Scientist: We have a 68-residue minibinder designed against ribosome maturation factor RimP from a Marinimicrobia bacterium.

The target sequence is: MDRINNIIAEIMPKDLVLIDLEQDKSSIRIIVDSVKSVDLDTTAYIAKKIRNSESLNKYLPEDFQLEVSSPGIDSPLTHPFQYKKNIGRQLKIKESSTSNKIKAKLTQVIEDGIVVIDNKGKTIKFKFDEIESATIITVF

The starting design is: MKDDFSGYSEKDRRAALELLEKLARENGSKPSDYVIALEDEDPKSRVVPFEKFNDDGSERTTLYRLPR

In silico complex, binder last:
Amino acid sequence: MDRINNIIAEIMPKDLVLIDLEQDKSSIRIIVDSVKSVDLDTTAYIAKKIRNSESLNKYLPEDFQLEVSSPGIDSPLTHPFQYKKNIGRQLKIKESSTSNKIKAKLTQVIEDGIVVIDNKGKTIKFKFDEIESATIITVF
Amino acid sequence: MKDDFSGYSEKDRRAALELLEKLARENGSKPSDYVIALEDEDPKSRVVPFEKFNDDGSERTTLYRLPR
Repeated sequence: MDRINNIIAEIMPKDLVLIDLEQDKSSIRIIVDSVKSVDLDTTAYIAKKIRNSESLNKYLPEDFQLEVSSPGIDSPLTHPFQYKKNIGRQLKIKESSTSNKIKAKLTQVIEDGIVVIDNKGKTIKFKFDEIESATIITVF
Repeated sequence: MKDDFSGYSEKDRRAALELLEKLARENGSKPSDYVIALEDEDPKSRVVPFEKFNDDGSERTTLYRLPR
């Protein structure tokens, strides 16, 4: 629903980005992210702003469920600032054209992409449009 | 947790705890993983926020309106 998406995007403070929105008849689930950390105070604040929006309440039942979350570690990186926050981390990168998956350490974010180093020390550059998905690899 | 429900009826408290049990089951988590964040809420609004730090590092607020 483009109207509900637009209203929620307008509610977002300048430093928060709406990463994902899922909606059904009785619930809205969103993921928000920022250059700064997103904590429970932030997710609660956004949830309160959405609950109190008169513009949204016209389109939603009184009892709708609202969920606001920061991204989990398994969430795909979809914005350059998300890569920038994670410089130094191991990524699993799926290439758009080949669907090949590689594991490499993120070393730099450049204007149109990223630079990574594989486990053999080889430097590889990816343009953002060459990346189908990238997720952080958690090492225990 | 006794003081978390100041101003709420016993019916509302029970309803909130039942919703928390349902939320926890739906997410594969335990009710003890959540904070019921009522300190800034008006009991008359009948809205209850459940807050959780997830194992994947995400931080989540889920709001419910209590059933009448």

How does it sit on the target?

Colleague: The structures and effects here all come from a computer model's assessment of the interface, not from measurement. The binder's third strand pairs with a target strand, with binder E59, T61 and L63 making backbone hydrogen bonds to target S70, V68 and L66. Binder D56, in the preceding loop, adds another to target I73. Side chains from the binder's second and third strands rest against a helical face running from target L40 to R51, where binder E41 forms salt bridges with target K48 and R51.

Scientist: What happens with E51D, in the second strand?

Colleague: It is predicted to bind more weakly. Binder E51 lies against target L40, and aspartate keeps the charge with one less methylene. Shorter reach may cost some packing, but the variant has no reliable placement to confirm that. The starting design remains the current lead.

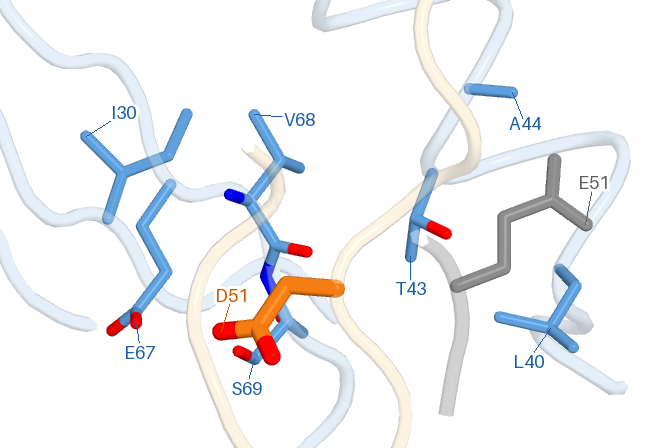
E51D is overlaid on the earlier pose near target L40, T43 and A44, with the old side chain gray, the new one orange and target residues blue. These views use one predicted model apiece and draw its polar contacts as dashes; the discussion ignores those that don't recur across predictions.

Scientist: And R60T, in the third strand?

Colleague: The modelled interaction gets much stronger, making this the current lead. Threonine gives up arginine's salt bridge to target E67, yet still packs against target E67 and S69 and hydrogen-bonds to the latter. Elsewhere, binder D40 replaces E41 as the partner of target K48, and binder R65 gains contact with target F64. Threonine branches at its beta carbon and favors extended backbones, so it may steady the pairing strand.

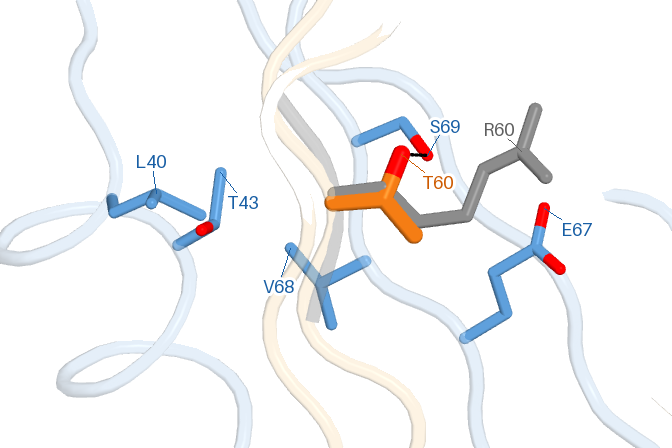
R60T is shown with target E67, V68 and S69.

Scientist: What does the loop mutation D56L do?

Colleague: It is predicted to diminish binding sharply. Binder D56 sits against target G72 and bonds to the backbone of target I73, whereas leucine only grazes I73. Since the lost bond belongs to the main chain, my inference is that aspartate supports a loop shape that presents it. D56 stays.

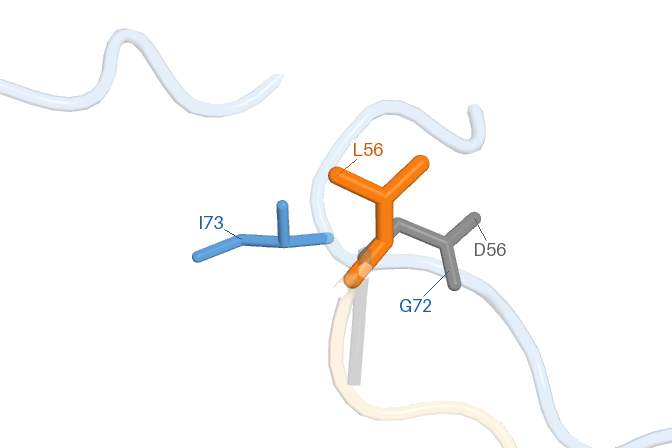
D56L appears beside target G72 and I73.

Scientist: How about D40W+D56M+T61M?

Colleague: That variant is far less likely to bind, by the model, and is dropped. In the current lead, binder D40 pairs with target K48, D56 bonds to target I73, and T61 nestles against target T43, A44 and A47. All three become larger and less polar. Crowding is plausible, but the new complex is too uncertain to read, and no single mutation can be blamed.

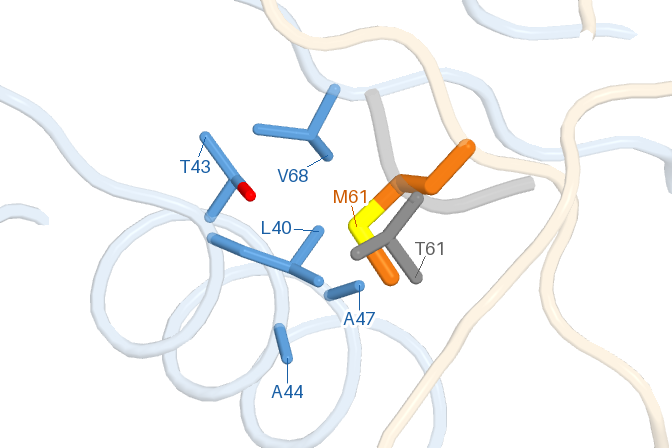
T61M is shown among target T43, A44, A47 and V68.

Scientist: What about F53L, in the second strand?

Colleague: Predicted binding is about the same. Binder F53 only brushes target L40 in the current lead, and leucine does likewise, so the aromatic ring seems to add little there. The mutation is not carried forward.

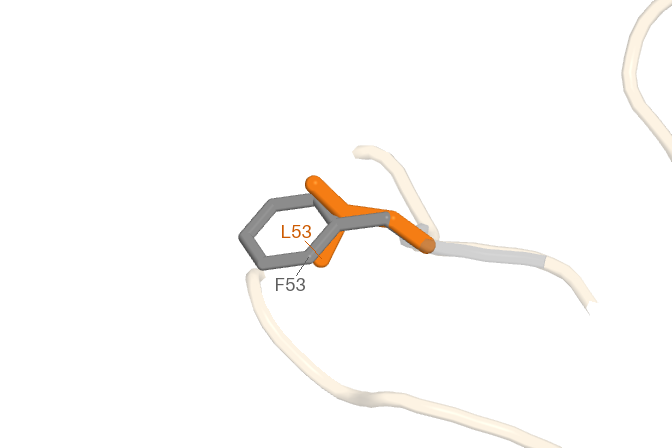
F53L is shown with no target residue near enough to draw.

Scientist: The next step is E41D+E51D+E59P. How does it fare?

Colleague: The modelled interaction gets much weaker, so the current lead stands. Binder residue 41 switches its salt bridge from target R51 to K48, and binder D40 loses its own. Binder D51 still touches target L40. Proline at binder 59 spreads onto target V38 and T43 and keeps a backbone bond to target S70, but loses the other hydrogen bonds to target S70 and L40. Binder D56 also lets go of target I73. Proline lacks an amide hydrogen and could distort this end of the strand, though its effect is not isolated.

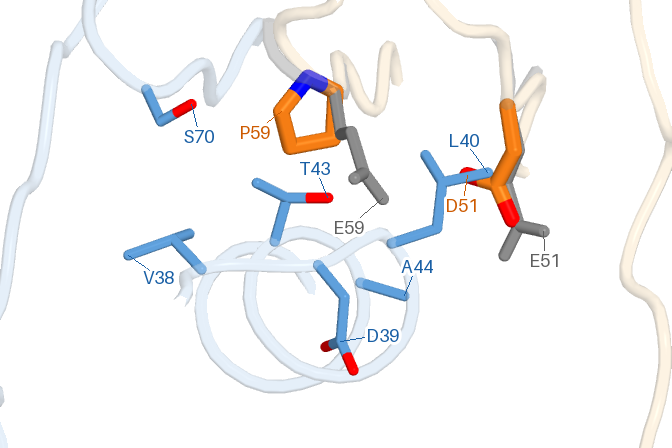
E59P and E51D appear with target V38, D39, L40, T43 and S70.

Scientist: And P49L+E51L+R65Q?

Colleague: Together they are predicted to boost binding, and they join R60T in the current lead. Binder P49 has no consistent contact, while leucine there reaches target A44 and K48. Binder L51 keeps the contact with target L40, now leucine against leucine. Binder residue 65 leaves target E62 and F64 to hydrogen-bond with target R51. Elsewhere, binder Y64 gains a hydrogen bond to target Q65, while binder E41 loses its salt bridge and L63 its packing against target L66. Better nonpolar coverage of the helical face may explain the gain, but the credit belongs to the set.

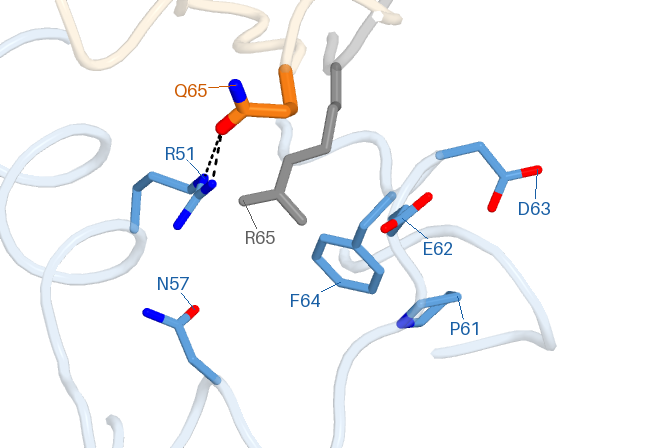
R65Q is shown with target R51, E62 and F64.

Scientist: What comes of E39D+G57H+T62D?

Colleague: The modelled interaction hardly changes, and none is kept. In the binder's loop, residue 39 still touches target K48 but loses their salt bridge. Binder H57 reaches target I73, where glycine only skims target S70. Binder residue 62 moves from target Q65 to E67, bringing two negative charges close, and binder L63 gains contact with target K48. Gains and losses may cancel, or each may be small.

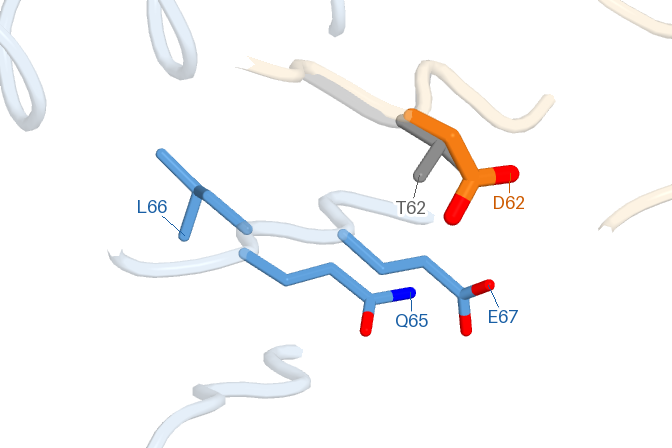
T62D appears alongside target Q65, L66 and E67.

Scientist: What does E59V do in the third strand?

Colleague: It is predicted to bind about as tightly, so E59 stays. Valine preserves the packing against target D39 and L40 and both backbone-mediated bonds to target S70. The hydrogen bond to target L40 goes, as does binder T60's packing against target S69. This suggests the main chain matters more here than the carboxylate.

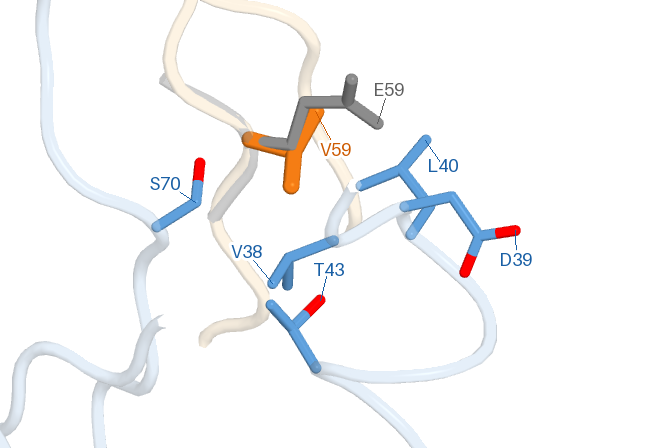
E59V is shown with target D39, L40 and S70.

Scientist: And F53H?

Colleague: By the model, binding is no more or less likely. Histidine, like phenylalanine and leucine, makes only glancing contact with target L40, which fits a tolerant position at the rim. Binder E59 loses its hydrogen bond to target L40 without evident cost. The current lead is unchanged.

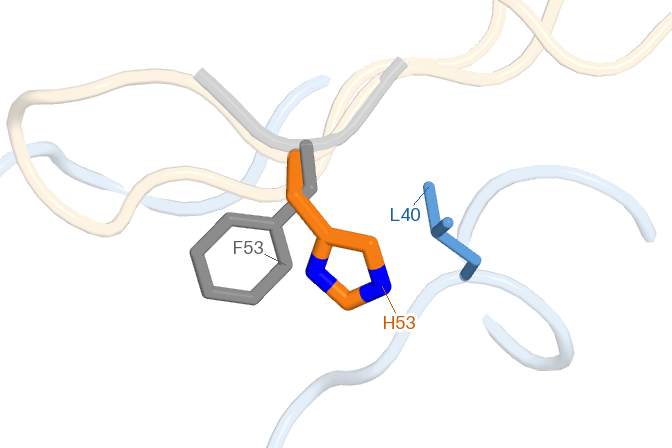
F53H appears near target L40.

Scientist: How does V47D, in the second strand, turn out?

Colleague: Predicted binding stays level, and V47 remains. Aspartate keeps valine's contact with target R51 and adds a salt bridge to it. The attraction may be offset by the cost of stripping water from the charges, or by aspartate's poorer fit to a strand.

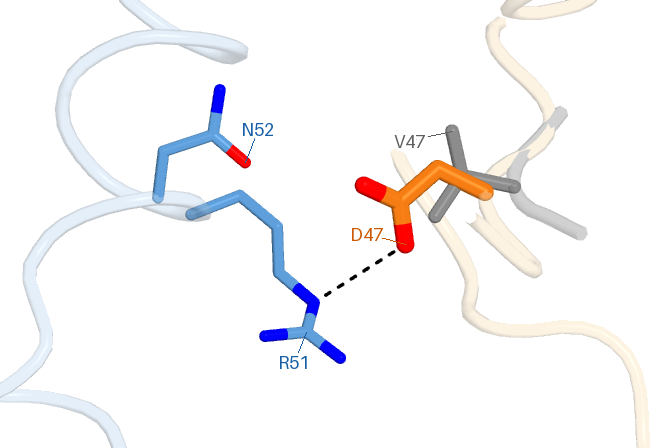
V47D is shown with target R51 and N52.

Scientist: What about L63R, in the third strand?

Colleague: It is predicted to bind far more weakly and is set aside. Binder L63 lies against target A47 and R51 while its backbone pairs with target L66. Arginine holds no lasting contact, and the binder sits differently. Probably a long, positive side chain is poorly suited to a patch formed by alanine and another arginine.

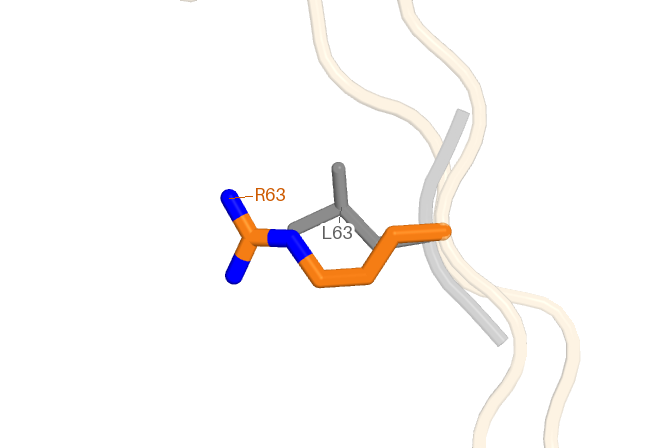
L63R is shown with the old binder overlaid on the new pose and no target residue near enough to draw.

Scientist: What happens with S58N+T61F+Y64T, all in that strand?

Colleague: Binding becomes much less likely, by the model, so the current lead holds. Binder S58 only skirts target S70, P71 and G72, but T61 hydrogen-bonds to target T43 and the A44 backbone, and Y64 packs and bonds with target Q65. Phenylalanine may be too bulky at 61, and threonine too short at 64. With no dependable arrangement for the variant, those causes remain guesses.

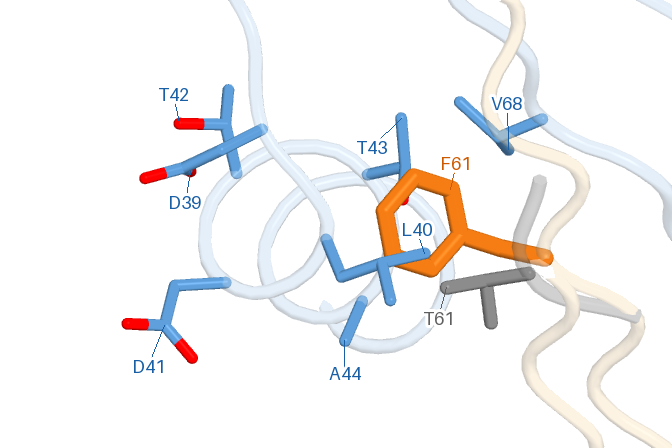
T61F is overlaid on the earlier pose among target L40, T43, A44 and V68.

Scientist: And the loop mutation D40Q?

Colleague: It leaves the modelled interaction essentially as it is. In the current lead, binder D40 has only a faint contact with target K48, which pairs with binder E39 instead. Glutamine finds no regular partner, but there seems little to lose. D40 is retained.

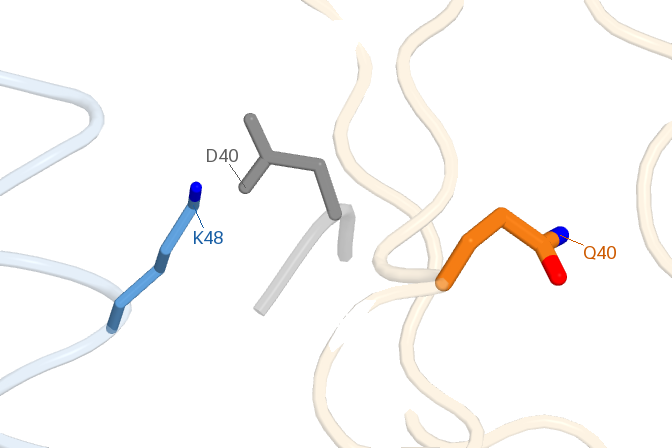
D40Q appears near target K48.

Scientist: How does L49V+T61I+Y64E fare?

Colleague: This step is predicted to diminish binding greatly and is not kept. Valine shortens the side chain that reaches target A44 and K48, isoleucine removes the hydroxyl facing target T43, and glutamate replaces the ring lying against target Q65. Any could contribute, and the variant's placement is too uncertain to tell them apart.

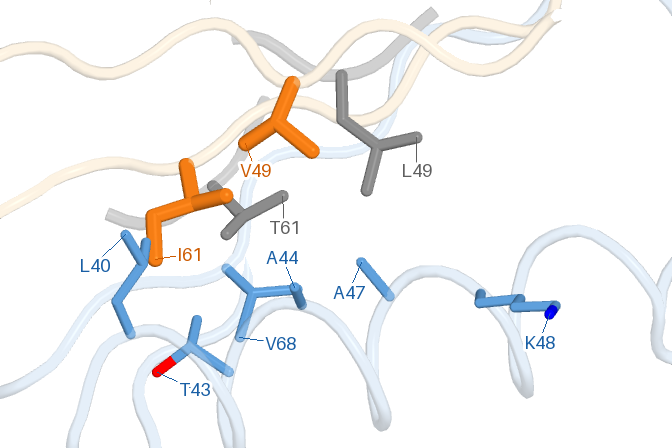
T61I and L49V are shown with target T43, A44, A47 and K48.

Scientist: What does T61V do alone?

Colleague: The modelled interaction gets weaker, so T61 stays. Valine has nearly threonine's shape, with a methyl in place of the hydroxyl. It keeps the backbone bond to target V68 and the packing against target T43 and A44, but loses the hydrogen bonds to those two and the contact with target A47. That points to a real role for the hydroxyl.

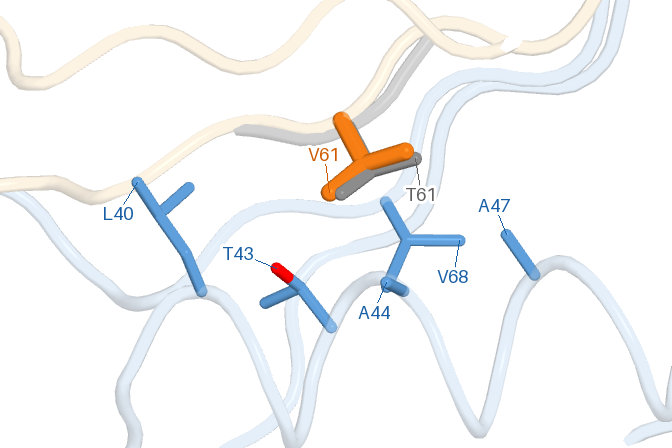
T61V appears among target T43, A44, A47 and V68.

Scientist: Which design comes out best overall?

Colleague: The one carrying P49L+E51L+R60T+R65Q, which is predicted to bind far more tightly than the start and has a confidently modelled interface.

Its sequence is: MKDDFSGYSEKDRRAALELLEKLARENGSKPSDYVIALEDEDPKSRVVLFLKFNDDGSETTTLYQLPR

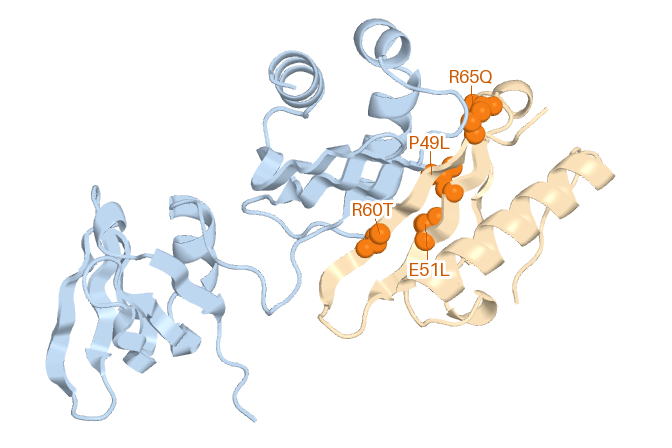
The whole final complex shows the target in pale blue and the binder in pale orange, with side chains that differ from the start as orange spheres.

Scientist: So what does this target want from a binder?

Colleague: The predictions favor a strand that pairs with target L66, V68 and S70, preceded by a loop with aspartate at binder 56 holding its backbone against target I73. On that strand they favor threonine over arginine at 60, threonine at 61 for its small size and hydroxyl, and nonpolar leucine at 63 against target A47 and R51. As a set, they also favor leucines at binder 49 and 51, covering target L40, A44 and K48, with glutamine at binder 65 bonding to target R51.

Binder positions 40, 47, 53 and 59 tolerate the single mutations tried, and an extra salt bridge need not improve predicted binding. The predictions argue against leucine at binder 56, arginine at 63, aspartate at 51 and losing the hydroxyl at 61. Proline at 59 and bulky residues at 61 also look risky, although they appear only alongside other mutations.